Substitutions in an antibody Fv designed against acyl-coenzyme A thioesterase THEM4

The target was acyl-coenzyme A thioesterase THEM4 from Synergistales, or possibly one domain of it.

Target sequence: MSLVKLQGTPSCLVCGNENNNPRSLGLNIFWDNESRCTSISFIPDESWCGYEGIVHGGLLAAIIDDAMAWSIKASDDDIYVTGKLTISFRRAVRSGEKYVAQGFLERKEGRRAYTSAVIKDEEGNTCVEGEAVFIRAK

Starting Fv, numbered sequentially along each chain: VH: QVQLVQSGAEVKKPGASVKVSCKAFGYTFELYAIHWVRQAPGQGLEWVGWINGKSGRTNYAQKFQGRVTMTRDTSISTAYMELSRLRSDDTAVYYCARNKRGQAALEIWGQGTMVTVSS VL: DIQMTQSPSSVSASVGDRVTIACRASESVLFDVNWYQQRPGKAPQLLIYAMSILDSGVPSRFSGSGSGTDFTLTINSLQPEDFATYYCQQDFKIPLTFGGGTKLEIK

Backbone model:
């Protein structure tokens, strides 16, 4: 079967755990071997919001950055760091509503990994789109 | 110490309405949603809907759309579910439940409120 | 709506047995499946969320696994307190839907 829960990075703001980072969102990341993507299902709460009821765009950026990073790490144990992150916000992401983030490794060229991500609502509408270039460290 | 306490049992006639309360203790009410789930005698669990603790936004199962209204009062950390035009197949225990932080999984449950609709 | 079909509807077992309960979704729900235990006359209690993650305080004899549409709850070495009804539930799309339940009875 194709779905595998990834362990996460204990101190990470996105996928960490409360023992190592009490401010972590504590999100669970899964890898789908068949479709070759990461996925994160989540319901934001009010503590994620900038404007009342609207999730902070920077937090959404952190979430898709993490999803994209794990899409590399699922097949490559080397450490990659974000070099450039480009994000488009299409629809508001609201507290108390269900969303799915997905991250994709598109290609690698030398020390660079090119990735993309989306966040979709429960109707399948795209709320956030992103792409990033990650750089292999060392 | 985190708990949800529901109002007492209700007996109603067909066509009436019922309003069940769910008071939250031991956590910041506005950070979570309250879900409502019912269970007819001897039957399984059925989701009715949810309400956001802070915003009051709601989502209802289509089956209940038009008959259910969920509200909350943040000043007393209480959620309410009102079901109108009751019929005998609405007889059930109605639970309120709070989601686990960041998940839709229902971590904290009230004790349940029996609503009996009899003609 | 996504239908969750649980099997078996009941099972008789002895203390110390291993029991497996199956749940099938009518369409993929990714890993968004939860498992609840309900003792007679009590509210349900969360056991497992996100397919395989044990809720806080749940004994390690409980485990969950799955494949997008096919999910399993396993109880290793049954204890007397495990005789209850078990429900799976998807939280991938609204309306949230539950399986029909599996009653685990003492043999």
């Amino acid at each position: 079967m194709s779905l595998v829960k990834l362990q996460g990075t204990p101190s990470c703001l996105v996928c960490g755990n409360e023992n190592n980072n009490p401010r972590s969102l504590g999100l669970n990341i899964f890898w789908d071997n068949e479709s070759r993507c990461t996925s994160i299902s989540f319901i934001p709460d009010e503590s994620w919001c900038g404007y009342e009821g609207i999730v902070h765009g920077g937090l959404l950026a952190a979430i898709i950055d993490d999803a994209m990073a794990w899409s590399i790490k699922a097949s490559d144990d080397d450490i990659y760091v974000t070099g450039k992150l480009t994000i488009s916000f299409r629809r508001a992401v609201r507290s108390g509503e269900k969303y799915v983030a997905q991250g994709f490794l598109e290609r690698k060229e030398g020390r660079r990994a090119y990735t993309s991500a989306v966040i979709k609502d429960e109707e399948g509408n795209t709320c956030v789109e992103g792409e990033a270039v990650f750089i292999r460290a060392k | 110490q985190v708990q949800l306490v529901q109002s007492g049992a209700e007996v109603k006639k067909p066509g009436a309405s019922v309003k069940v309360s769910c008071k939250a203790f031991g956590y910041t009410f506005e950070l979570y949603a309250i879900h409502w789930v019912r269970q007819a005698p001897g039957q399984g669990l059925e989701w009715v809907g949810w309400i956001n603790g802070k915003s009051g936004r709601t989502n209802y199962a289509q089956k209940f759309q038009g008959r259910v209204t969920m509200t909350r009062d943040t000043s007393i950390s209480t959620a309410y579910m009102e079901l109108s035009r009751l019929r005998s197949d609405d007889t059930a225990v109605y639970y309120c439940a709070r989601n686990k932080r960041g998940q839709a999984a229902l971590e904290i449950w009230g004790q349940g409120t029996m609503v009996t609709v009899s003609s | 709506d996504i239908q969750m079909t649980q099997s078996p509807s009941s099972v008789s077992a002895s203390v110390g047995d291993r029991v497996t309960i199956a749940c099938r979704a009518s369409e993929s729900v990714l890993f968004d499946v939860n498992w609840y235990q309900q003792r007679p006359g009590k509210a349900p209690q969360l056991l497992i969320y996100a397919m395989s993650i044990l809720d806080s305080g749940v004994p390690s004899r409980f485990s969950g696994s799955g494949s997008g549409t096919d999910f399993t709850l396993t109880i290793n070495s049954l204890q007397p307190e495990d005789f209850a009804t078990y429900y799976c539930q998807q939280d991938f799309k609204i309306p949230l839907t539950f399986g029909g339940g599996t009653k685990l009875e003492i043999k």

All structures and outcomes described here were predicted by computation, and no affinity was measured.

Light-chain A50R had a negative predicted effect relative to the starting design, which remained the current lead. The alanine, in CDR-L2, lay in faint contact with target F30, whereas the arginine variant could not be placed reliably. A long, charged side chain may have been hard to accommodate beside that aromatic ring.

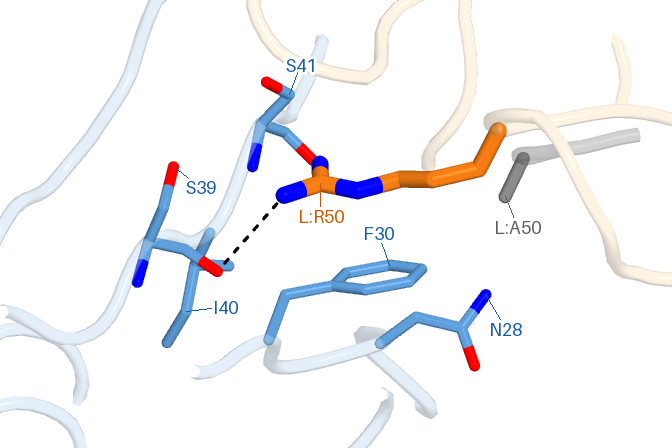
Light-chain A50R, with the old side chain in gray, the new one in orange and target N28, F30, S39, I40 and S41 in blue. Throughout, dashed lines are the polar contacts of just the one model drawn; the text follows the consensus of the predictions, so the two can differ.

With heavy-chain Q103H, the modelled interface deteriorated. This CDR-H3 glutamine only grazed target N28 and I43. A rigid imidazole might fit there less readily than a flexible amide, but the variant's geometry was uncertain, and such light contacts did not establish a cause.

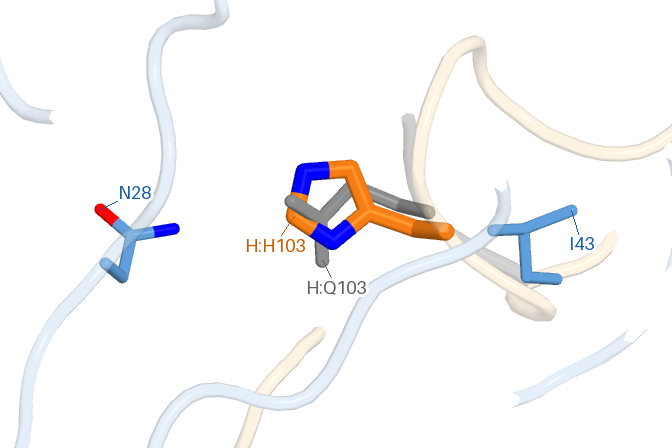
Heavy-chain Q103H beside target N28 and I43.

Light-chain L30F left the prediction essentially unchanged and was not kept. The CDR-L1 leucine brushed target L3 and V100, while the larger phenylalanine rested against target D32, C37 and S39. Elsewhere, the backbone hydrogen bond between heavy-chain G102 and target I43 disappeared, which may have cancelled any benefit of the added packing.

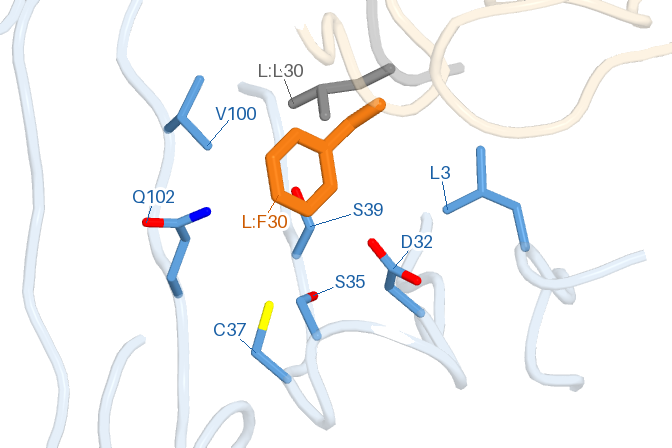
Light-chain L30F with surrounding target residues, including L3, D32, C37, S39 and V100.

For light-chain I53V, the predicted effect was negative. The isoleucine, in CDR-L2, had packed against target K5 and N28. Valine is similarly branched but one carbon smaller and may have fallen short of them, although the variant's structure was too uncertain to show this.

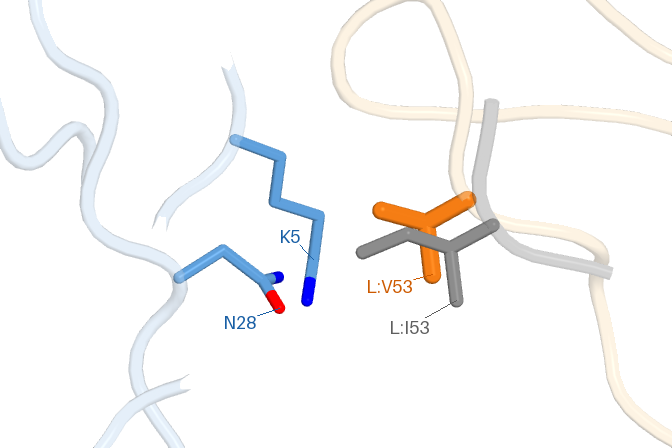
Light-chain I53V next to target K5 and N28.

Light-chain A50P caused the modelled interface to deteriorate. The alanine had sat at the edge of target F30, and no dependable arrangement emerged with proline. Although small and nonpolar, proline restricts the backbone and removes its amide hydrogen, so it could have distorted CDR-L2.

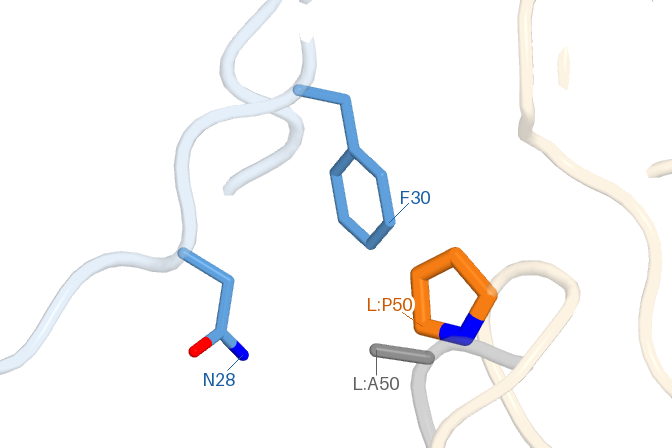
Light-chain A50P near target N28 and F30.

The predicted effect of light-chain D32P was negative. This CDR-L1 aspartate had formed a hydrogen bond with target S41 and a salt bridge with target K98, neither of which a proline side chain can supply. With no reliable model of the variant, loss of the carboxylate could not be separated from a change in loop shape.

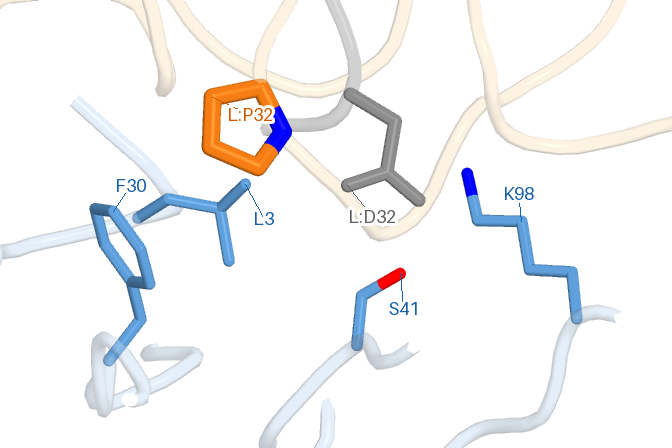
Light-chain D32P with target L3, F30, S41 and K98.

When heavy-chain R57K was introduced, the modelled interface deteriorated. The CDR-H2 arginine had paired with target E97 while lying near the like charge of target R94. The lysine variant's placement was unresolved, but the outcome suggested that positive charge alone was insufficient and that the reach or broad hydrogen-bonding group of arginine mattered.

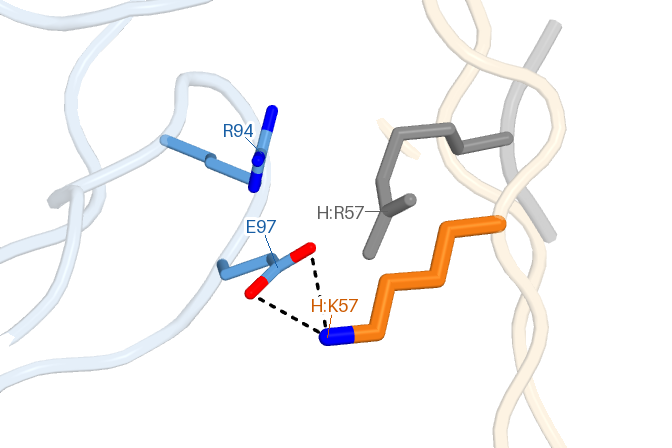
Heavy-chain R57K alongside target R94 and E97.

Light-chain Y49A was about neutral in the prediction and was not carried forward. The framework tyrosine made only marginal contact with target N28, and alanine made no persistent contact with the target. The ring therefore appeared to contribute little to the interface.

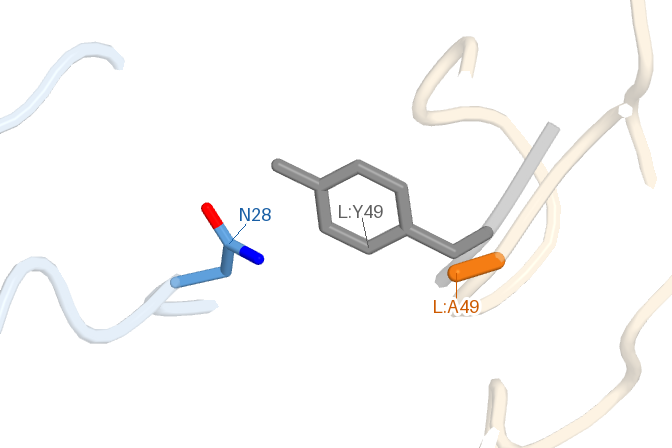
Light-chain Y49A and target N28.

Heavy-chain N59E gave a negative predicted effect. The CDR-H2 asparagine lay just within reach of target E122, so glutamate may have brought two negative charges together. This explanation remained tentative because the variant could not be positioned with confidence.

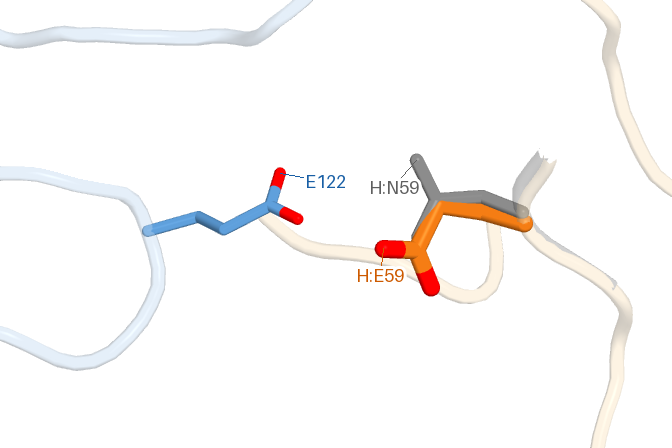
Heavy-chain N59E, laid onto the earlier design's pose, near target E122.

With light-chain I94T, the modelled interface improved greatly, and this variant became the current lead. The CDR-L3 isoleucine had presented a nonpolar surface to target E122, whereas threonine formed a hydrogen bond with it. A similarly branched side chain bearing a hydroxyl probably suited the carboxylate much better. Light-chain K93 also came to lie against target E122, and light-chain S67 against target S2.

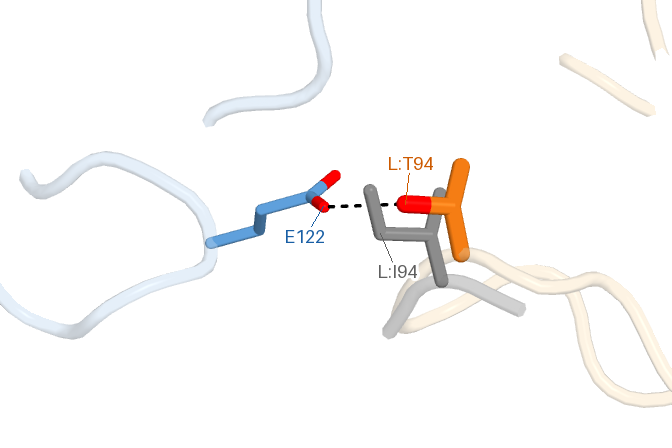
Light-chain I94T beside target E122.

Light-chain A50R, now made on the lead carrying I94T, had a strongly negative predicted effect. As before, the alanine lightly touched target F30, and the arginine variant yielded no trustworthy arrangement. The added hydrogen bond in CDR-L3 apparently did not compensate for arginine at this position.

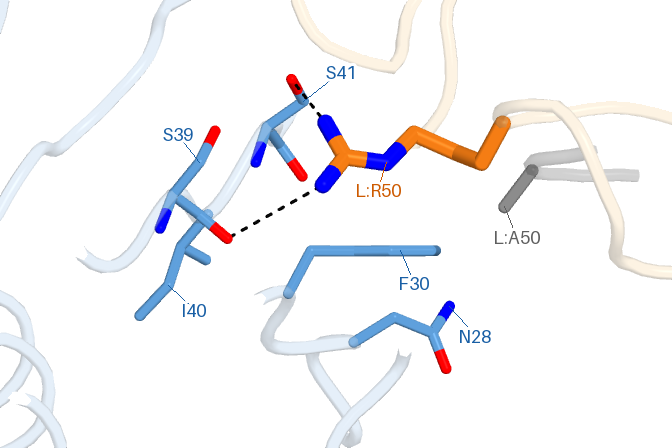
Light-chain A50R among target N28, F30, S39, I40 and S41.

Heavy-chain R57W led to a deterioration of the modelled interface. The salt bridge to target E97 was lost, tryptophan found no stable contact in its place, and light-chain S67 no longer met target S2. Together with the lysine result, this suggested that neither bulk nor charge alone could replace arginine.

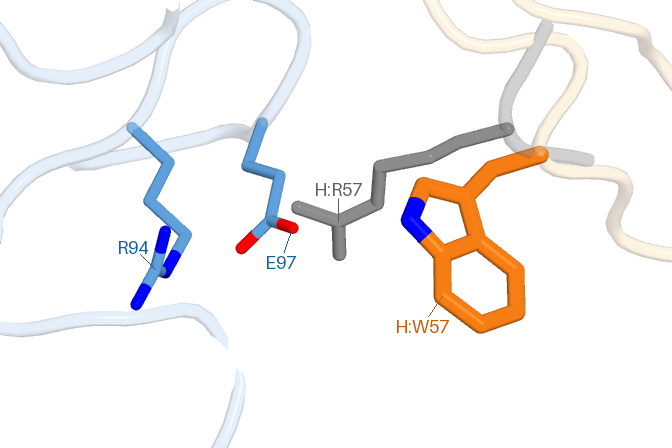
Heavy-chain R57W near target R94 and E97.

For light-chain F31H, the predicted effect was positive, and the substitution joined I94T in the current lead. The CDR-L1 phenylalanine had lain across target L3, F30, S39, I40 and S41. Histidine kept the packing against F30 and S39 and added a hydrogen bond to S39, although light-chain S67 lost its contact with target S2. A ring able to form hydrogen bonds seemed to match these serine-bearing strands better than a broader nonpolar contact did.

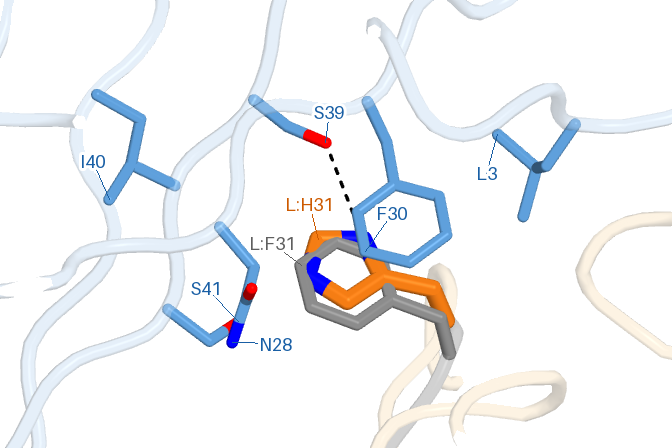
Light-chain F31H with target L3, N28, F30, S39, I40 and S41.

Heavy-chain E30T made no appreciable predicted difference, and the current lead stood. Both glutamate and threonine at this CDR-H1 position only skimmed target E46. Any repulsion between the two glutamates was presumably too weak for its removal to matter.

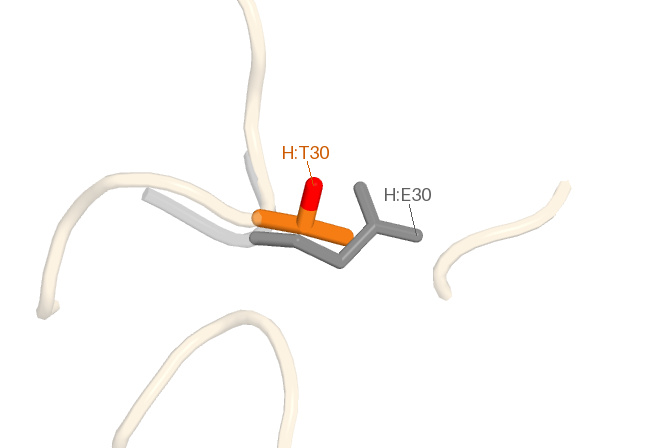
Heavy-chain E30T, with no target residue close enough to be drawn.

On introduction of light-chain S52R, the modelled interface deteriorated. The CDR-L2 serine made glancing contacts with target K5 and F30, of which arginine retained only the one with K5. Positive charge near that lysine may have been unfavorable, particularly as no new interaction offset it.

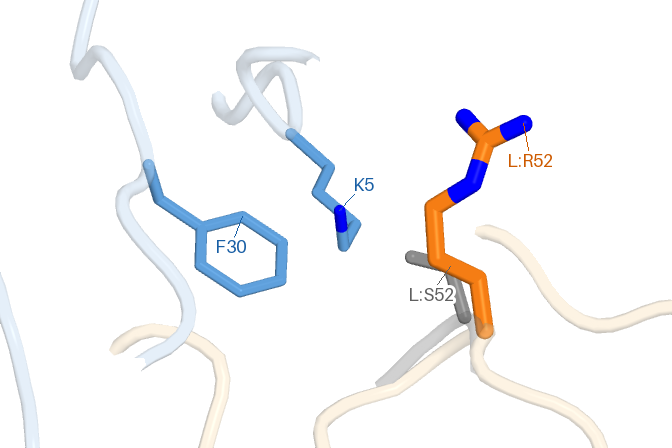
Light-chain S52R next to target K5 and F30.

Heavy-chain N52L had a positive predicted effect and was added to the current lead. This CDR-H2 asparagine had formed a hydrogen bond to the backbone of target S95 in the starting design, but by this stage it was only loosely touching target E46, S95 and G96. Leucine settled against G96, and heavy-chain R57 gained a hydrogen bond to the S95 backbone. The benefit plausibly came from exchanging an underused polar group for packing against glycine, which allows a close approach, while arginine supplied the polar contact.

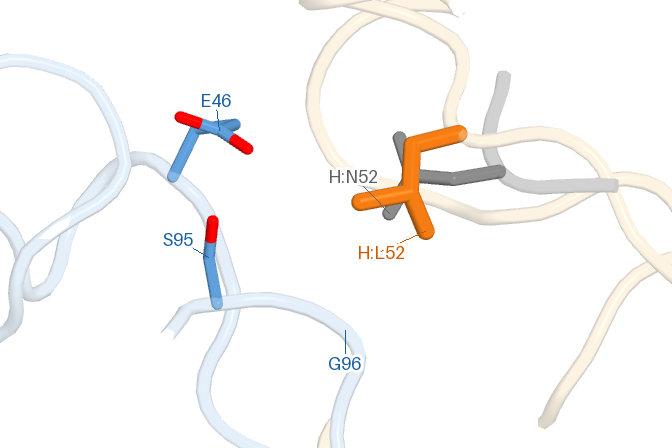
Heavy-chain N52L with target E46, S95 and G96.

The best design overall combined light-chain F31H/I94T with heavy-chain N52L. Its modelled interface was greatly improved over that of the starting design and was predicted with confidence.

Final Fv: VH: QVQLVQSGAEVKKPGASVKVSCKAFGYTFELYAIHWVRQAPGQGLEWVGWILGKSGRTNYAQKFQGRVTMTRDTSISTAYMELSRLRSDDTAVYYCARNKRGQAALEIWGQGTMVTVSS VL: DIQMTQSPSSVSASVGDRVTIACRASESVLHDVNWYQQRPGKAPQLLIYAMSILDSGVPSRFSGSGSGTDFTLTINSLQPEDFATYYCQQDFKTPLTFGGGTKLEIK

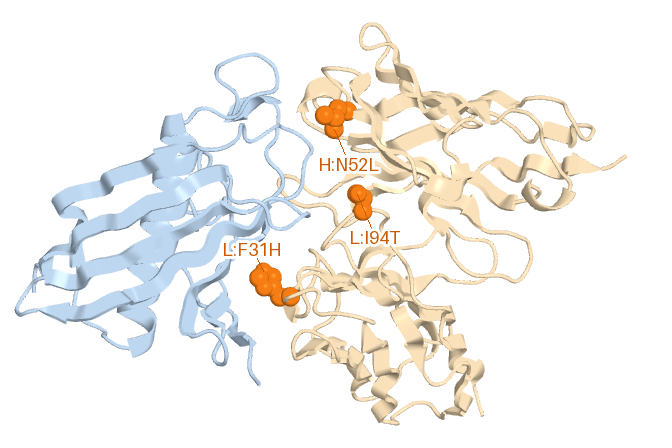
The whole final complex, with the target in pale blue, the binder in pale orange and the side chains that differ from the start as orange spheres.

Taken together, the predictions favored hydrogen-bonding partners for the target's polar side chains. These included threonine at light-chain 94 for target E122 and histidine at light-chain 31, which packed against target F30 and S39 and, in the final model, directed its hydrogen bond to S41. Complementary charges also carried the interface, with light-chain D32 and D91 meeting target K98, heavy-chain R57 meeting target E97 and heavy-chain R101 meeting target D45. Heavy-chain G102 added a backbone hydrogen bond to target I43, although it, like D91 and R101, was never varied. Nonpolar side chains were favored where their size fitted: leucine at heavy-chain 52 against target G96, isoleucine at light-chain 53 against target K5 and N28, and alanine at light-chain 50 against target F30.

The predictions disfavored arginine at light-chain 50 or 52, proline at light-chain 32 or 50, and shortening light-chain I53 to valine. They likewise argued against glutamate at heavy-chain 59, histidine at heavy-chain 103, and lysine or tryptophan in place of heavy-chain R57.